Client: What surface of the target does the binder cover?

Consultant: The target is cfp10A, a 9.5 kDa bacterial culture filtrate antigen, and the modelled site spans two helical stretches and nearby loops. Every structure and outcome here is a computational prediction, not an assay result.

Client: Here are the sequences, each numbered sequentially, with no antibody scheme.

Target: MSVTVSIPTIMRGLTGGEKRVQAEGATLSALIENLDANHPGLAERLLKDGKLNRFVNIYVDDEDVRFAGGLAAEVPEGASVTILPAVAGGAPDLR

Starting nanobody: EVQLVESGGGLVQAGGSLRLSCVASGITIENDAMAWYRQPPGNERDWVATIYKETTKYADSVKGRFTVSRDNAKNTLYLQMNSLEPEDTATYYCWDTTKFIWGQGTLVTVSS

Co-folded model of the target and the binder:
Amino acid sequence: MSVTVSIPTIMRGLTGGEKRVQAEGATLSALIENLDANHPGLAERLLKDGKLNRFVNIYVDDEDVRFAGGLAAEVPEGASVTILPAVAGGAPDLR
Amino acid sequence: EVQLVESGGGLVQAGGSLRLSCVASGITIENDAMAWYRQPPGNERDWVATIYKETTKYADSVKGRFTVSRDNAKNTLYLQMNSLEPEDTATYYCWDTTKFIWGQGTLVTVSS
């Protein structure tokens, strides 16, 4: 039931340095809640005012969730979820 | 204007100590996940330490030697670095994980 979530460098301080973590949830919103329960602080960085944060992009099996239902996007069993930075505020070298 | 300004870097002998400061202006950092990163010469920027609410976390390479803290009255994040090694040589950056803001960095050079 769990999926692998890839964590960008700029958020690894919230996962204790882990590049990949396991999470559960049939939708992106449920997955984010599960991520935050296990790694407190992640939801605040992934969401802003109840919407996906403009500074991150999230992919489920290489599909940008913004084109697949946003927070309601389905997360199939065994999917790979990737979180990437979209825009670095003032700092040019976020990789 | 919003900025994070690091200070306290410099040249230090192996085994020595330094305390880095990151003063925030234009924002309040009290409720944010604040972090230190470092970029060794010729390498990518790596996570060092994070403080969020009552929790601190550290990269394995610095555990037991480095301590992150903050003073909310001064709106300042600190990194106490003890038992420094040449491998700790890097530019150290303050990062506001909540607001996605980097400081400009402060250079730490550890010589043998």

Consultant: That nanobody has no reliably predicted pose. It is our initial reference, meaning the best design so far, which each trial modifies and is compared with.

Client: Would mutating the binder's aspartate 32 to glutamate, in CDR1, help or hurt the interaction?

Consultant: Hurt, by the prediction. The charge stays and the side chain lengthens, but neither version docks convincingly, so contacts cannot explain it.

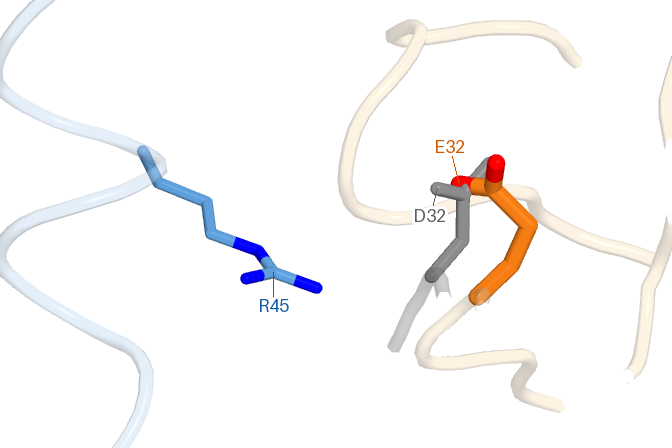
Aspartate 32 to glutamate near target Arg45, with the old side chain gray, the new one orange and target residues blue. In every panel, a dashed line is a polar contact in that particular model; the text goes by what most predictions agree on, which may be fewer bonds.

Client: Predict the outcome of tyrosine 52 to phenylalanine with lysine 57 to arginine, both in CDR2.

Consultant: Complex formation is predicted to be about the same. The ring and the positive charge both survive, and the pose remains uncertain.

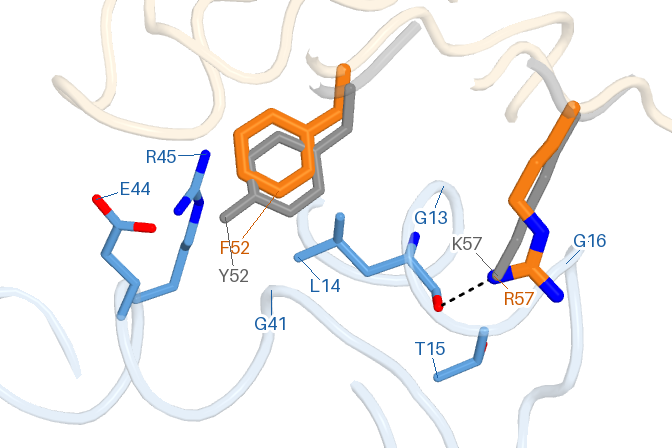
Tyrosine 52 to phenylalanine and lysine 57 to arginine, with target Leu14, Glu44 and Arg45.

Client: Could tyrosine 52 to phenylalanine alone boost binding?

Consultant: No, predicted binding stays level. The hydroxyl seems dispensable in this poorly placed design, and the previous trial's arginine apparently adds little.

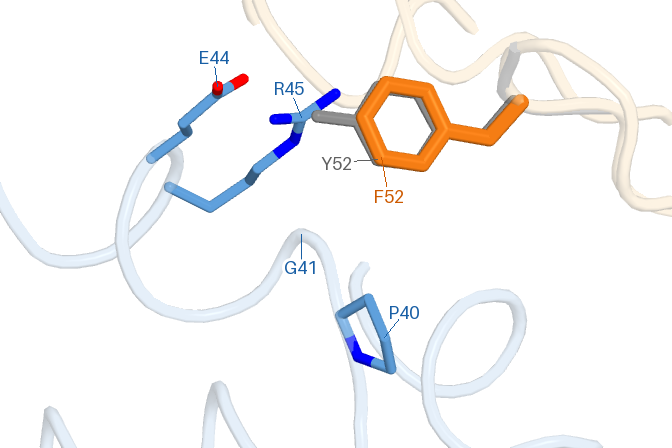
Tyrosine 52 to phenylalanine, with target Pro40, Gly41 and Glu44.

Client: What does aspartate 32 to arginine do?

Consultant: It weakens predicted binding, again without a dependable pose. Both replacements fare worse despite opposite charges, so length may matter more than charge here.

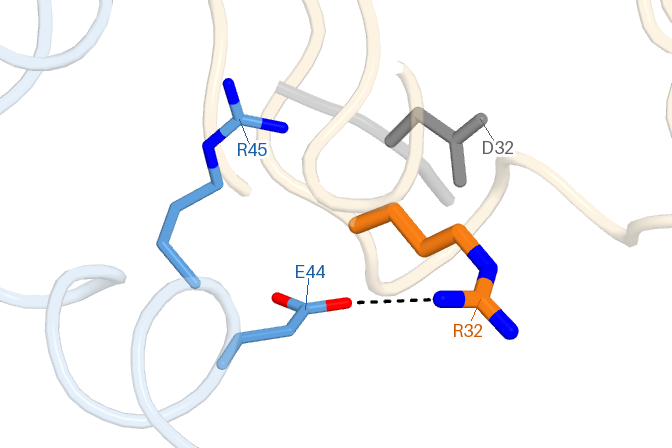
Aspartate 32 to arginine, with target Glu44 and Arg45.

Client: Any binding penalty from threonine 98 to glutamine, in CDR3?

Consultant: Yes, a predicted penalty. Glutamine is longer and more flexible, but there are no trustworthy contacts to show why that matters.

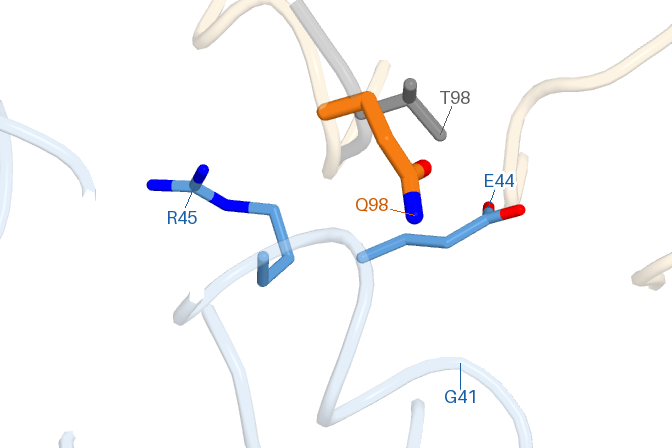
Threonine 98 to glutamine, with target Gly41, Glu44 and Arg45.

Client: Your best estimate: does phenylalanine 100 to tyrosine, in CDR3, strengthen, weaken or preserve binding?

Consultant: Preserves it, by this prediction. A pose does emerge, with Tyr100 against target Ile10 and Phe55 and hydrogen-bonded to the backbone of target Arg45. That brings no clear gain, so the starting design remains the reference.

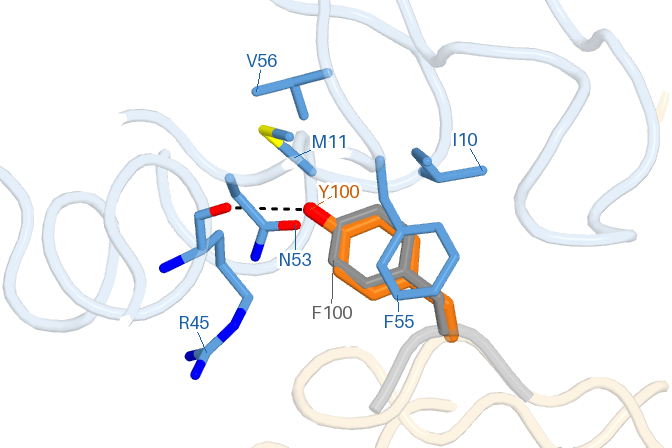
Phenylalanine 100 to tyrosine, with target Ile10, Arg45 and Phe55.

Client: Would threonine 97 to valine, in CDR3, help or hurt?

Consultant: It is predicted to hurt. A methyl replaces the hydroxyl at nearly the same size, and with neither version settling on the target, the cause is unclear.

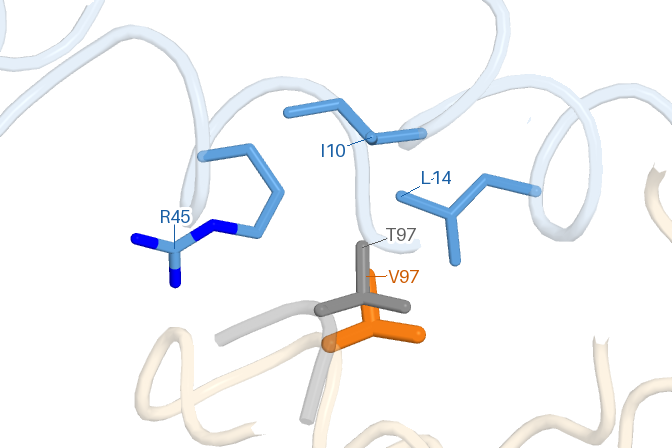
Threonine 97 to valine, with target Ile10, Leu14 and Arg45.

Client: What do you predict for tyrosine 52 to histidine?

Consultant: Complex formation is predicted to be disfavoured. No credible pose appears, but since phenylalanine is tolerated, the position may prefer a larger, less polar ring.

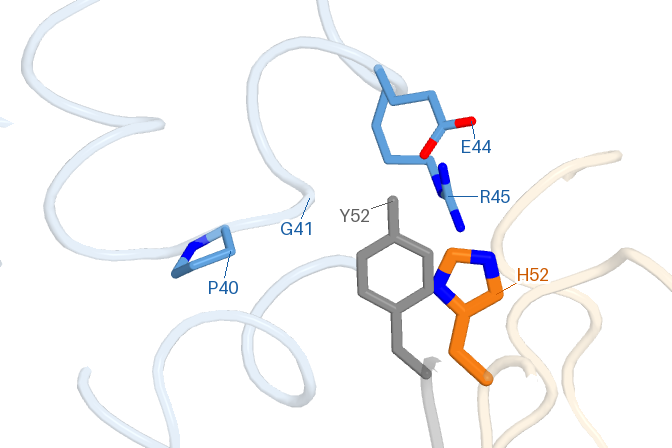
Tyrosine 52 to histidine, with target Pro40, Gly41 and Glu44.

Client: Could phenylalanine 100 to glutamate boost binding?

Consultant: Yes, it is expected to. Where the phenylalanine design has no settled pose, Glu100 lies against target Arg45 and forms a salt bridge with it. Pairing with that positive charge plausibly anchors CDR3 better than either aromatic ring. This becomes the reference.

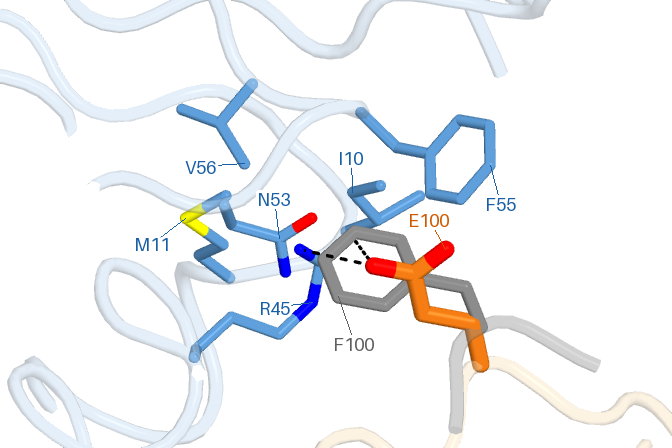
Phenylalanine 100 to glutamate, with target Arg45, Asn53 and Phe55.

Client: What does threonine 97 to isoleucine with threonine 98 to histidine do?

Consultant: It greatly strengthens predicted binding. In the reference, Thr97 touches target Leu14 and makes a backbone hydrogen bond to target Arg45. Ile97 keeps both and extends its packing to target Gly13 and Arg45. Thr98 offers a backbone hydrogen bond to target Lys48, while His98 rests against target Glu44 and Arg45 and hydrogen-bonds to the backbone of target Gly41.

The pair seems to fit both helical stretches more fully, though neither mutation can be credited alone. Both join Glu100 in the reference.

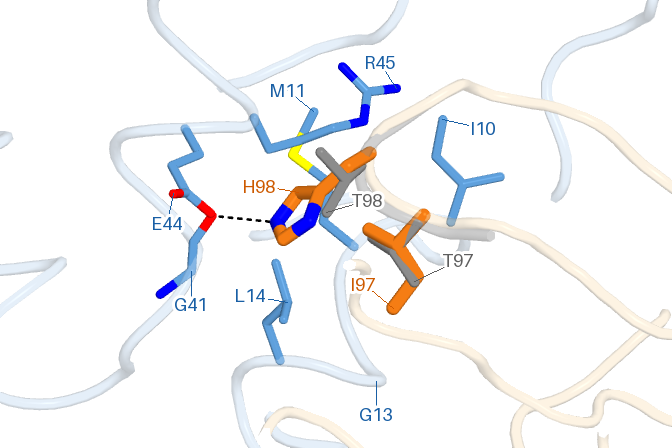
Threonine 97 to isoleucine and threonine 98 to histidine, with target Gly13, Leu14, Gly41, Glu44 and Arg45.

Client: Any penalty from lysine 57 to isoleucine?

Consultant: Yes, the prediction shows one. Lys57 hydrogen-bonds to the backbone of target Leu14, whereas Ile57 only grazes target Gly13 and Gly16. A long hydrogen-bond donor probably suits this helix end, which also fits arginine being tolerated earlier.

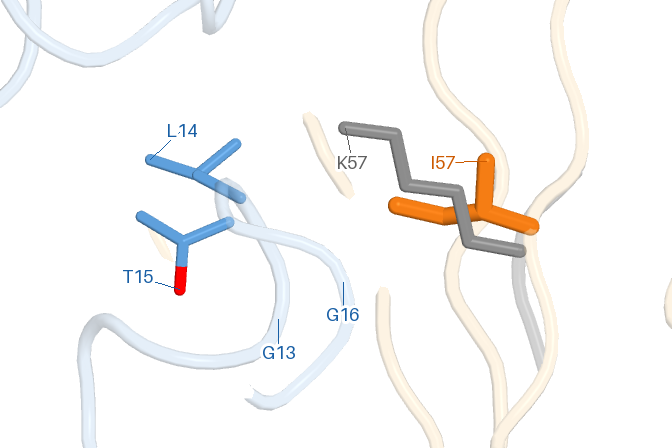
Lysine 57 to isoleucine, with target Gly13, Leu14 and Gly16.

Client: What is your estimate for isoleucine 97 to phenylalanine with glutamate 100 to serine?

Consultant: Predicted binding weakens sharply. The reference has Ile97 nestled against target Gly13, Leu14 and Arg45, and Glu100 bridging to target Arg45 and hydrogen-bonding to target Asn53. The variant has no reliable pose. Phenylalanine may be too bulky, and serine is short and uncharged, but this trial cannot separate them.

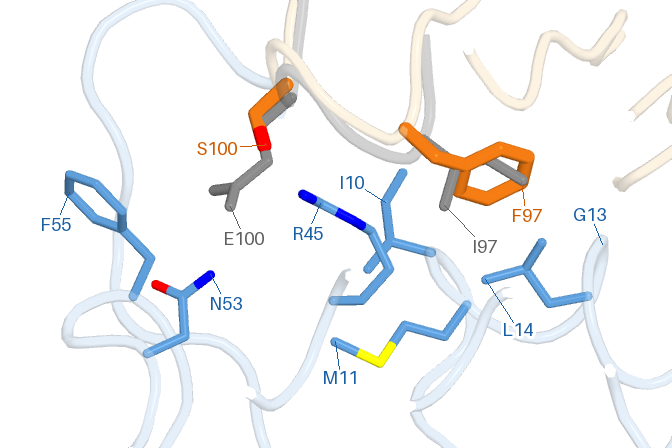
Isoleucine 97 to phenylalanine and glutamate 100 to serine, with target Leu14, Arg45 and Asn53.

Client: Would glutamate 100 to asparagine help or hurt?

Consultant: Hurt, and badly, in the prediction. Asparagine can hydrogen-bond, but it is shorter and cannot make the salt bridge to target Arg45, and the pose becomes uncertain. Glutamate's charge, reach or both appear central.

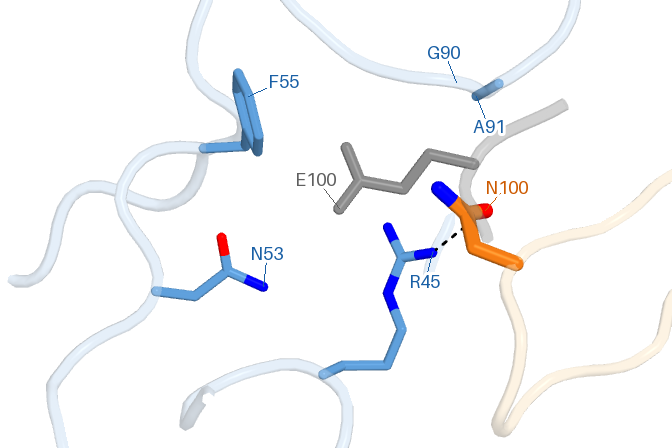
Glutamate 100 to asparagine, with target Arg45, Asn53 and Phe55.

Client: Predict the outcome of alanine 33 to methionine, in CDR1.

Consultant: Complex formation is predicted to be strongly disfavoured. Ala33 just brushes target Leu14, and with methionine no convincing pose remains. That light contact probably leaves too little room for a long side chain.

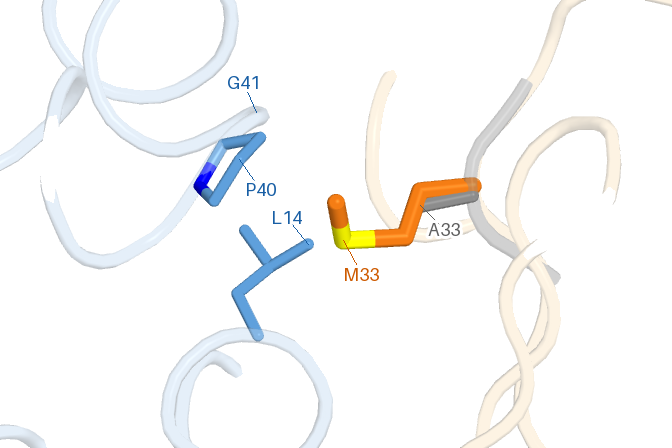
Alanine 33 to methionine, laid onto the earlier design's pose, with target Leu14, Pro40 and Gly41.

Client: Could tyrosine 52 to isoleucine with isoleucine 97 to leucine boost binding?

Consultant: No, predicted binding falls steeply. In the reference, Tyr52 covers target Pro40 and Gly41 and hydrogen-bonds to target Glu44, while Ile97 fits against target Gly13, Leu14 and Arg45. The variant cannot be placed confidently. Losing the flat ring, moving the branch point at 97, or both could be responsible.

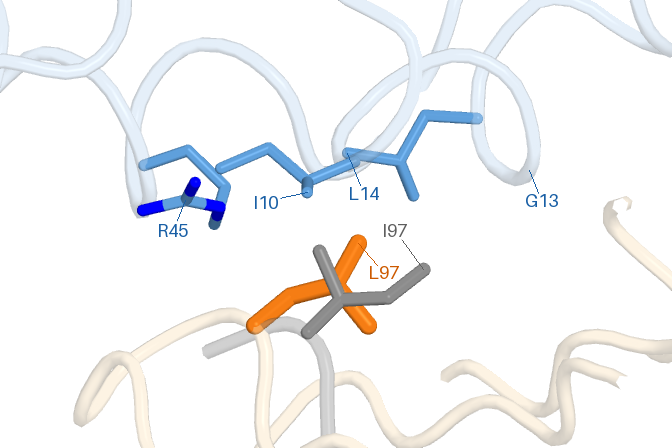
Isoleucine 97 to leucine, with target Ile10, Gly13, Leu14 and Arg45.

Client: What does tryptophan 95 to tyrosine, in CDR3, do?

Consultant: It strengthens predicted binding. Trp95 leans on target Ile10 and hydrogen-bonds to its backbone, and Tyr95 keeps only the packing. The bond between binder Tyr52 and target Glu44 also disappears, so the contacts do not explain the gain. The smaller ring may simply fit more easily. This mutation is kept.

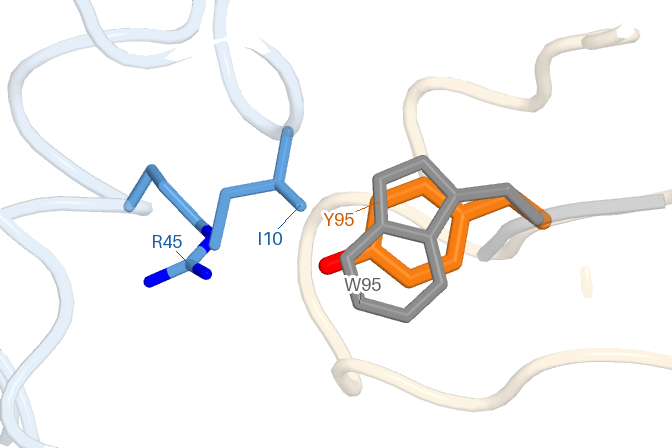
Tryptophan 95 to tyrosine, with target Ile10 and Arg45.

Client: Which design is best overall?

Consultant: That last one, carrying Tyr95, Ile97, His98 and Glu100. It is predicted to bind far better than the start, with a confidently modelled interface.

Final nanobody: EVQLVESGGGLVQAGGSLRLSCVASGITIENDAMAWYRQPPGNERDWVATIYKETTKYADSVKGRFTVSRDNAKNTLYLQMNSLEPEDTATYYCYDIHKEIWGQGTLVTVSS

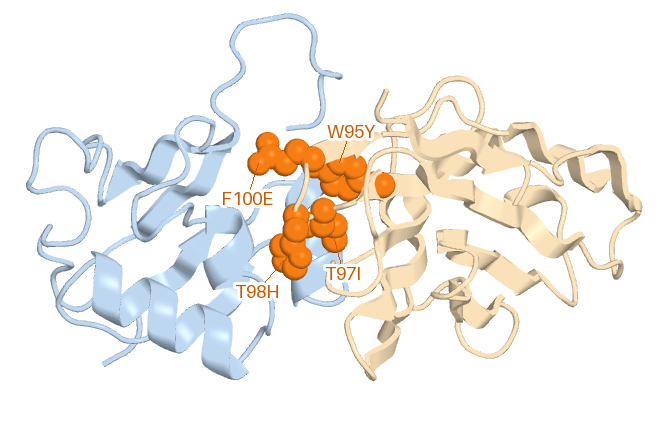
The final complex, with the target pale blue, the binder pale orange and the mutated side chains as orange spheres.

Client: So what does this target want from a binder?

Consultant: The predictions favour a CDR3 gathered around target Arg45. That means glutamate at 100 for the salt bridge, and isoleucine at 97 paired with histidine at 98 for packing and hydrogen bonds to the target's backbone. At 95, tyrosine is preferred to tryptophan against target Ile10.

Around that core, they favour a tyrosine-sized ring at 52 over target Pro40 and Gly41, a long donor at 57 for the backbone of target Leu14, and a small residue at 33. The framework also makes contacts, though no trial tests them: binder Tyr37 meets target Thr9 and Ile10, binder Trp47 covers target Gly13, Gly16 and Gly17, and binder Trp102 rests on target Pro92 and Leu94.

The predictions argue against a short neutral residue at 100, bulk at 33, isoleucine at 57 and histidine at 52. Phenylalanine and leucine at 97 are suspect, though each comes with a second mutation. Binder Asp32 sits near the like charge of target Glu44, yet neither glutamate nor arginine helps in the starting design, so that position remains unresolved.